An aspartate in a surface loop of the target sits where two of the starting nanobody's binding loops meet. The target is an HTH marR-type domain-containing protein from Bdellovibrio, possibly just one domain of it. Nothing here has been assayed: every structure and every effect on binding is a model's prediction.

Target sequence: MSNEIPESLRLFLRRNINSVSLLDVLFLLKRGAPQTWSPEELSVEMRTNKSYAASQLAELQALNLIHLDGTKYIYDPSPQDREMIEALESLYNSRRSTVINFIYSQPIDSIRDFADAFKIKKD

Starting nanobody: QVQLQESGGGLVQAGGSLRLSCAASGITLRNNRIAWYRQTPGKQRERIAIIFISEFISYVDSVKGRFTISRDDAKNTMYLQMNSLIPEDTAVYYCNLQKFSYGSSEEFWGRGTQVTVSS

This is the structural model for those sequences.
């Protein structure tokens, strides 16, 4: 567990960011603002397929971090989330492995649900 | 209670100008996404101008250079300045506010104001 990540940023990561890929997409859109991105444009830039790019954009929109402008997405988080994302980008640039390790070492809520589902078999 | 009230609509000759207002009560326009939509009979409602939370402004092509969206934070009022009006601009104009919180959003609409552009 890293104590180099402030508690507010840890909460933000747990609530919003489940992969480094999603974080990289978020920062790409942030750095390019107010540039808009289609799934196709994102897939070319990130060297991935359009379907995966579309899923990443849809996820960020469901989190209210990006918004549709016509058929393309623009970075437009709330003021509170914007401040958090700026702090996170600074930390990611200076302490990259710390952030990556936190993302992939977070507790899996599904382990608790899995354990509950097999509760009778556990001794 | 959140209310959005449009005003400033009416009849105007082609080439003329109108300024629409949207006064908000029960919610602050600042730090929310605010937009103007319009709807003609038989067509879907179209977003024509928006101020994003970041304060970036975007327009659809059909109104660029003719319409200007703005916001007065002291009066908690959004405006749409419409210049060089053409008959195709005839529509009911609606103001819209989208409020975000973590994991949710709320959308608010005005009742609309009619703009009619005569040839």
């Amino acid at each position: 567990m890293s104590n180099e990540i402030p508690e507010s940023l840890r909460l933000f990561l747990r609530r919003n960011i489940n992969s480094v890929s999603l974080l990289d997409v978020l920062f790409l859109l942030k750095r390019g603002a107010p540039q808009t991105w289609s799934p196709e444009e994102l897939s070319v830039e990130m060297r991935t397929n359009k379907s995966y790019a579309a899923s990443q954009l849809a996820e960020l929109q469901a989190l209210n971090l990006i918004h549709l402008d016509g058929t393309k997405y623009i970075y437009d988080p709330s003021p509170q989330d914007r401040e958090m994302i700026e702090a996170l980008e600074s930390l990611y640039n200076s302490r990259r492995s710390t952030v990556i390790n936190f993302i992939y070492s977070q507790p899996i809520d599904s382990i608790r649900d899995f354990a509950d589902a097999f509760k009778i078999k556990k001794d | 209670q959140v209310q959005l009230q449009e005003s400033g609509g009416g009849l105007v000759q082609a080439g003329g100008s109108l300024r629409l207002s949207c006064a908000a009560s029960g919610i602050t326009l600042r730090n929310n996404r605010i937009a103007w939509y319009r709807q003609t009979p038989g067509k879907q409602r179209e977003r024509i101008a928006i101020i994003f939370i970041s304060e970036f402004i975007s327009y659809v092509d059909s109104v660029k250079g003719r319409f200007t969206i703005s916001r007065d934070d002291a009066k908690n009022t959004m405006y749409l300045q419409m210049n060089s009006l053409i008959p195709e601009d005839t529509a009911v104009y609606y103001c819209n506010l989208q409020k975000f919180s973590y994991g949710s959003s709320e959308e608010f609409w005005g009742r609309g104001t009619q703009v009619t552009v005569s040839s």

Numbering runs sequentially along each chain, with no antibody scheme. That aspartate, target D76, forms a salt bridge with binder R33 in CDR1 and contacts F52, I53 and S54 in CDR2. Nearby, target D69 pairs with the binder's framework R47. Each round tests a binder mutation against the working design, the best so far, which changes only when a mutation is kept.

Q: Binder I50, in CDR2, has no steady contact with the target. Does I50F affect binding?

A: It seems to: predicted binding weakens sharply. The model cannot place the variant reliably. No lost contact explains this, but the ring may disturb the nanobody's own packing.

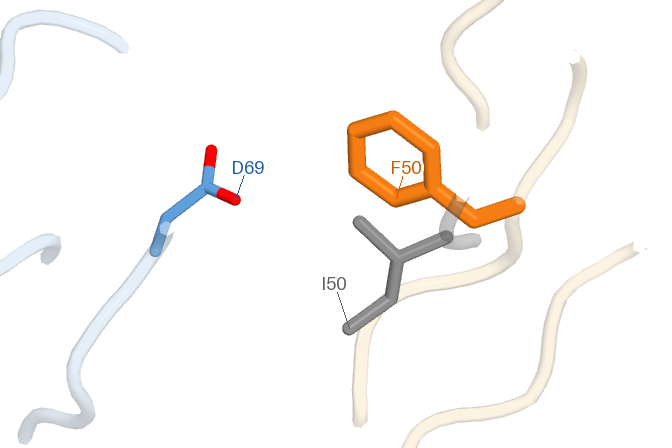
I50F near target D69, with the old side chain gray, the new one orange and target residues blue. Dashes in these pictures mark polar contacts in a single prediction; the text follows the consensus of the predictions, so the two can differ.

Q: Is binding better after I50R, at the same position without steady contacts, or not?

A: Not. It's predicted to be far worse, with no dependable pose. Since both a ring and a long charged chain fail, isoleucine may be supporting the binding surface from beneath.

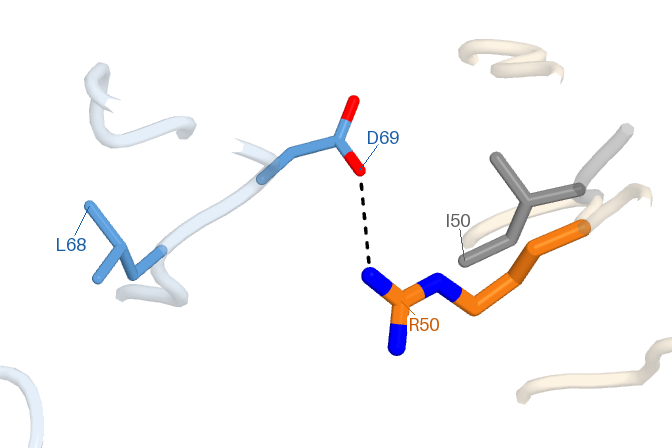
I50R near target L68 and D69.

Q: Binder F56, in CDR2, rests against target P34 and I74. What's F56R likely to do to binding?

A: Likely enhance it, and R56 is kept. The arginine only grazes those residues, but the pose shifts. Binder R33 gains a hydrogen bond to the backbone of target L68, while binder S54 settles against D76 and bonds backbone to backbone with P77. The gain probably comes from this reseating, perhaps helped by positive charge facing an acidic site.

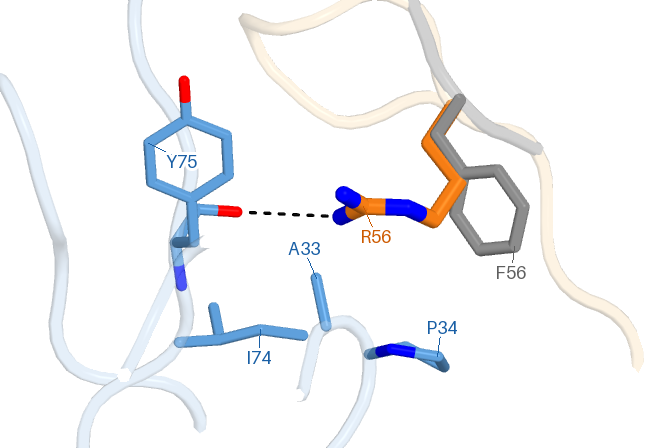
F56R near target A33, P34, I74 and Y75.

Q: Binder Y102, in CDR3, now lies against target A62 and K121. Does Y102W affect binding?

A: It seems to: computed binding weakens greatly. No trustworthy pose emerges, perhaps because the larger indole has too little room beside the helix carrying A62.

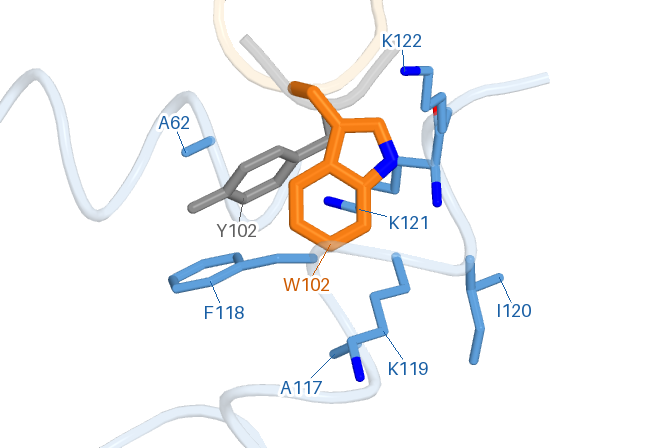
Y102W near target A62, F118 and K121.

Q: Binder F100, in CDR3, leans on target H67. Is binding better after F100L, or not?

A: Not. It's modelled as worse. Leucine meets target N64 instead, and the pose shifts. Binder N31 picks up P79, and R33 trades its L68 bond for contact with H67, while S54 loses hold of P77. A flat ring against the histidine may help maintain the working design's orientation.

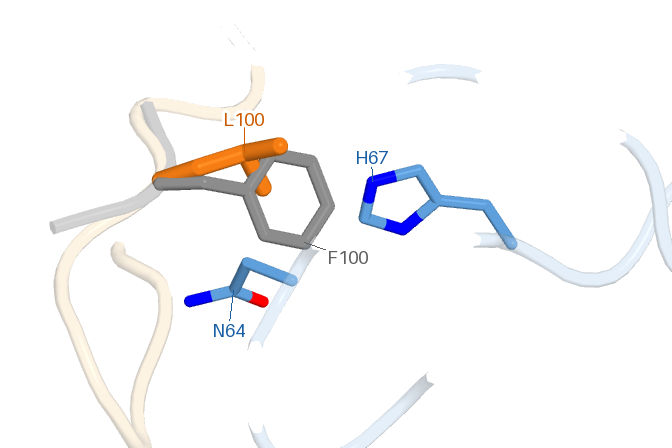
F100L near target N64 and H67.

Q: Binder E55, in CDR2, touches target P79. What's E55I likely to do to binding?

A: Likely diminish it a great deal. The variant has no well-defined position on the target. The proline contact alone doesn't explain this; a branched, oily side chain may suit this loop poorly.

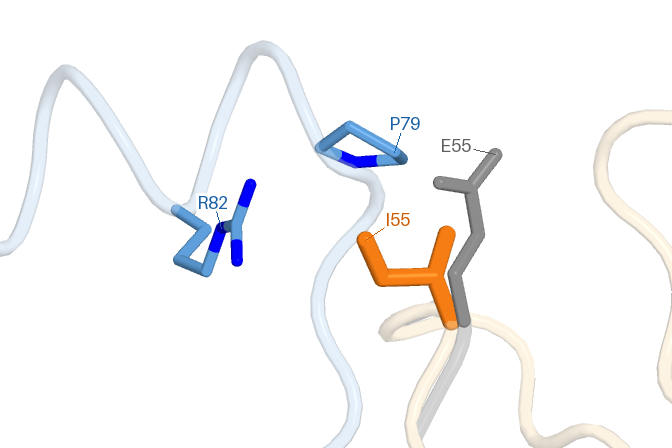
E55I near target P79 and R82.

Q: Does F100Y, which adds a hydroxyl to the binder ring lying against target H67, affect binding?

A: It seems to: predicted binding weakens severely, and the pose becomes uncertain. Being aromatic is apparently not enough. The hydroxyl may lack space or a bonding partner.

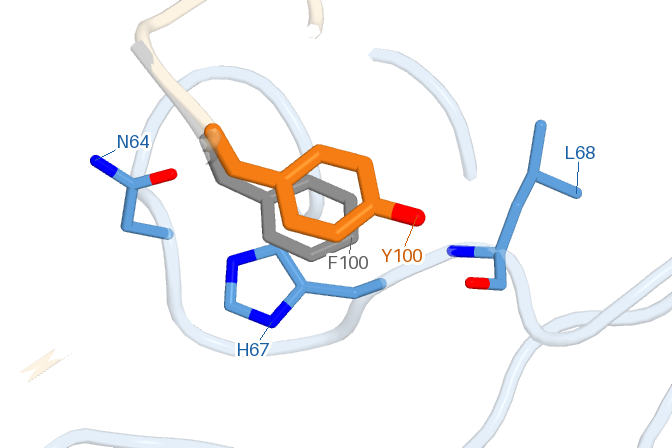
F100Y near target N64, H67 and L68.

Q: Y102G removes the binder side chain that contacts target A62 and K121. Is binding better afterward, or not?

A: Better, yes, by a large predicted margin, and G102 joins R56 in the working design. Its backbone hydrogen-bonds to target N64. Glycine's small size and flexibility probably let CDR3 approach in a way the rings prevent.

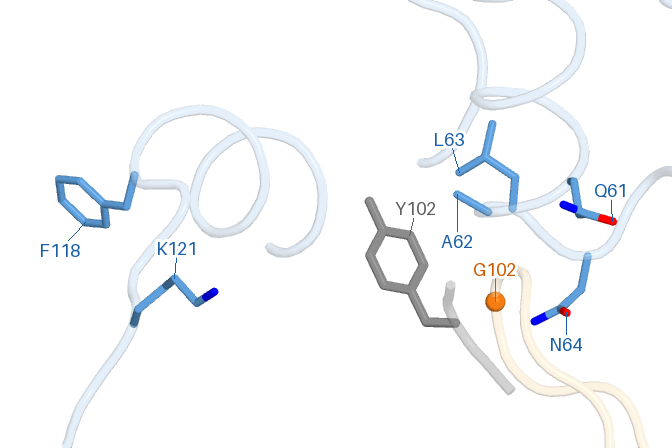
Y102G near target A62, N64 and K121.

Q: Binder G102 reaches target N64 through its backbone. What's G102S likely to do to binding?

A: Likely diminish it greatly. Serine merely brushes A62 and N64, and binder S54 loses a backbone hydrogen bond that the working design makes to target R82. Even a small side chain may block the loop shape that glycine allows.

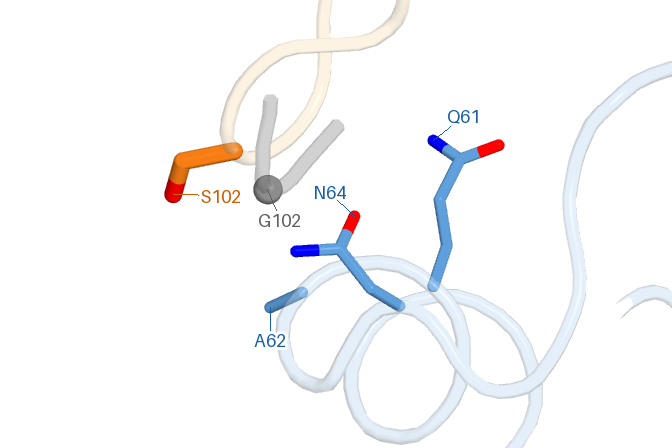
G102S near target Q61, A62 and N64.

Q: Binder S101, in CDR3, makes only glancing contact with target N64. Does S101D affect binding?

A: It seems to: modelled binding weakens drastically, with no reliable placement. So faint a contact explains little, though added negative charge may be unwelcome or may distort the loop.

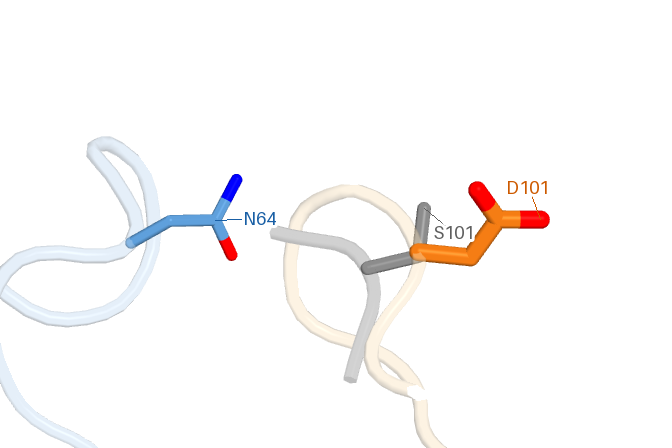
S101D near target N64.

Q: G102L puts a hydrophobic side chain where the binder's backbone bonds to target N64. Is binding better, or not?

A: Not. It's predicted to be far worse. Leucine only skims A62, the N64 bond is gone, and binder S54 loses its links to P77 and R82. Strain in CDR3 apparently carries across to CDR2.

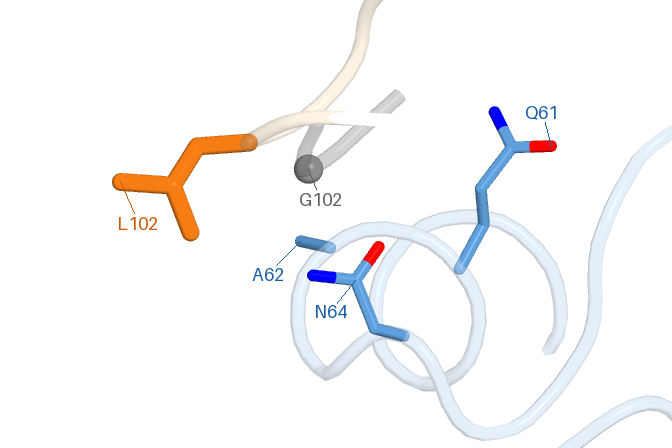
G102L near target Q61, A62 and N64.

Q: Binder S54 nestles against target D76 and P77. Its side chain hydrogen-bonds to D76, and its backbone to D76, P77 and R82. What's S54L likely to do to binding?

A: Likely diminish it severely. The model finds no convincing arrangement. Leucine lacks the hydroxyl and probably pushes the two backbones apart.

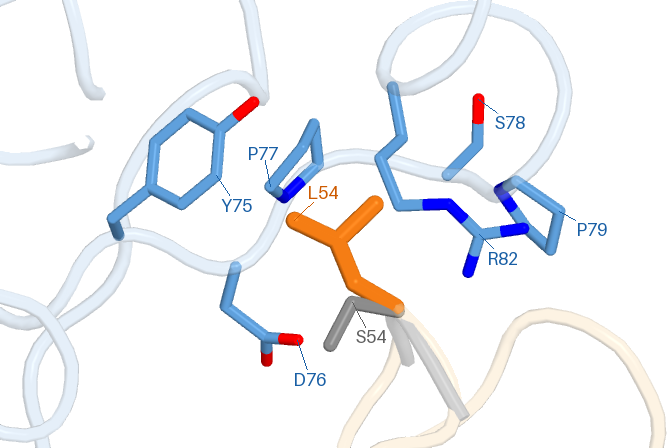
S54L near target D76, P77 and R82.

Q: Binder R33 forms a salt bridge with target D76 and a hydrogen bond to the L68 backbone. Does R33F affect binding?

A: It seems to: computed binding weakens sharply, and the pose is no longer dependable. Phenylalanine can supply neither interaction, which probably leaves the aspartate without an important partner.

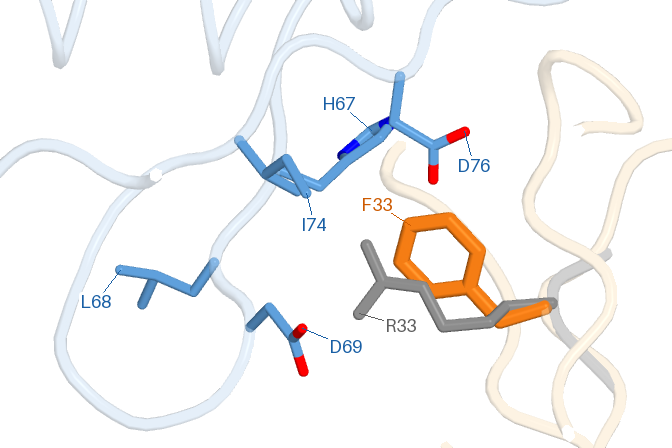
R33F near target L68, D69 and D76.

Q: Is binding better after S54Y, which replaces the binder serine bonded to target D76, P77 and R82, or not?

A: Not. It's predicted to be far worse, with no credible placement. Tyrosine has a hydroxyl, but presumably holds it too far out, on a ring too large for the space.

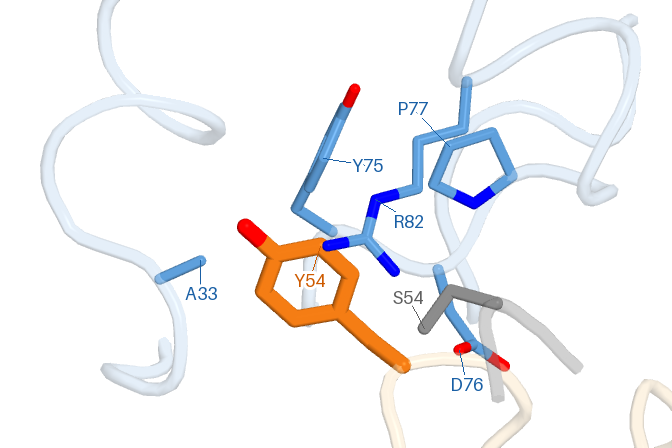
S54Y near target D76, P77 and R82.

Q: Binder F52, in CDR2, lies across target I74 and D76. What's F52Y likely to do to binding?

A: Likely enhance it, and Y52 is kept alongside R56 and G102. The ring retains its contacts and adds a hydrogen bond to target D69. The hydroxyl probably pays off because an acceptor is within reach.

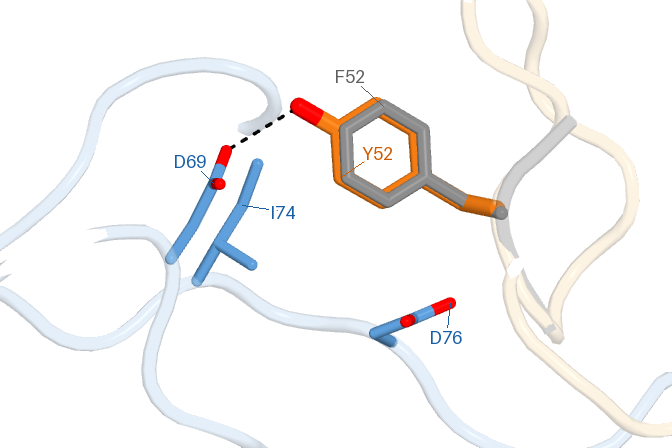
F52Y near target D69, I74 and D76.

Q: Does S54M, which puts a flexible side chain at the binder position bonded to target D76, P77 and R82, affect binding?

A: It seems to: predicted binding weakens greatly, and the model cannot settle on a pose. Flexibility apparently cannot make up for extra bulk and a missing hydroxyl.

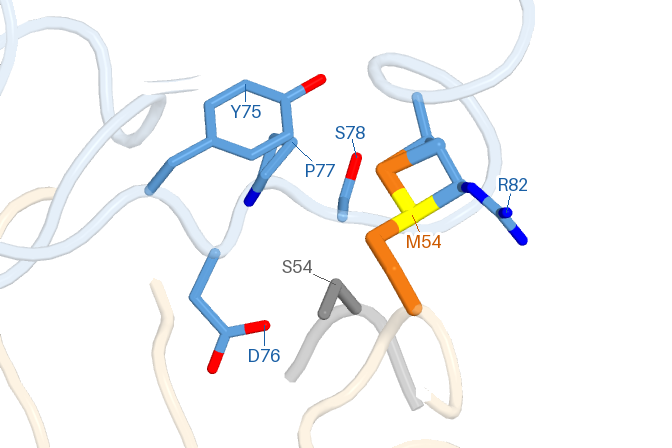
S54M near target D76, P77 and R82.

Q: Binder I53, in CDR2, presses against target D76 and hydrogen-bonds to it through the backbone. Is binding better after I53H, or not?

A: Not. It's computed to be far worse. Histidine adds hydrogen bonds to D76 and P77 and spreads along the loop to P79, but the pose shifts. Binder N31 meets P79, and R33 meets H67 and the D76 backbone. However, R33 loses its L68 bond and a salt bridge with D69, and S54 loses its backbone bond to P77. The new contacts seem to cost more valuable ones.

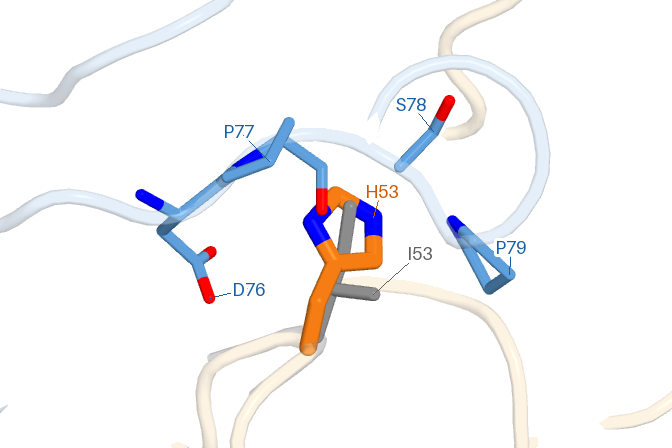
I53H near target D76, P77, S78 and P79.

Q: Binder R56 is only lightly in contact with target A33 and P34. What's R56E likely to do to binding?

A: Likely diminish it greatly. No reliable pose remains. Direct contacts don't account for this, but arginine outperforming both phenylalanine and glutamate suggests a preference for positive charge near this acidic site.

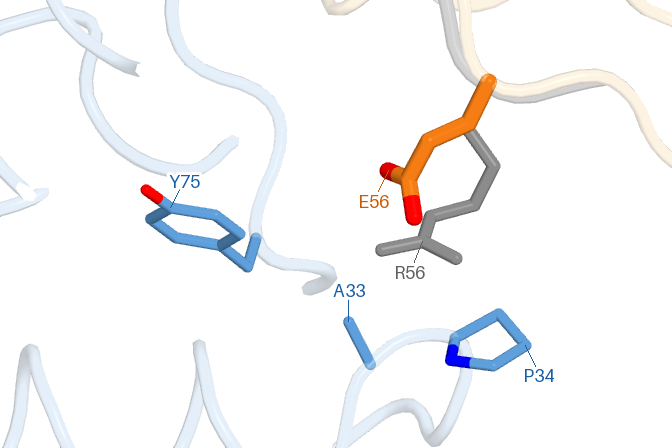
R56E near target A33, P34 and Y75.

The best design overall carries F52Y, F56R and Y102G. It is predicted to bind far better than the starting nanobody, with a confidently modelled interface.

Final nanobody: QVQLQESGGGLVQAGGSLRLSCAASGITLRNNRIAWYRQTPGKQRERIAIIYISERISYVDSVKGRFTISRDDAKNTMYLQMNSLIPEDTAVYYCNLQKFSGGSSEEFWGRGTQVTVSS

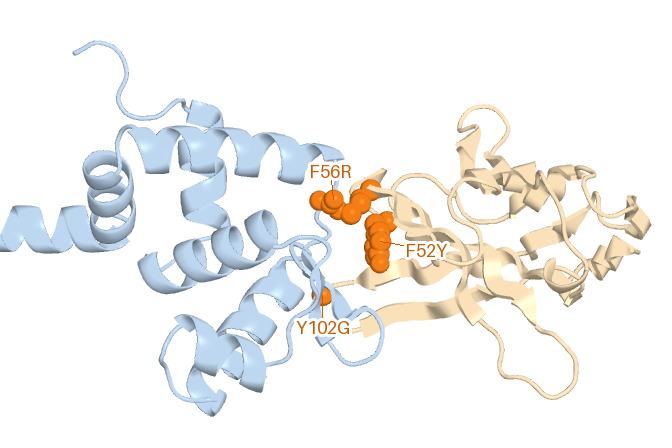
The whole final complex, with the target pale blue, the binder pale orange and side chains that differ from the start as orange spheres.

The predictions favor a binder that satisfies target D69 and D76. Binder R33 bridges both aspartates and bonds to the L68 backbone, R47 pairs with D69, and Y52 covers I74 while offering D69 a hydroxyl. Along the target's D76 to P79 loop, they favor isoleucine at binder position 53, a small, hydrogen-bonding serine at 54 and glutamate at 55. In CDR3, they favor phenylalanine at 100 against target H67, and glycine at 102 so the backbone can reach N64.

Binder positions with little direct contact matter too: the model prefers isoleucine at 50, arginine at 56 and serine at 101. It argues against added bulk at 50 or 54, any of the tested side chains at 102, negative charge at 56 or 101, and new contacts that come at the expense of those made by R33 and S54.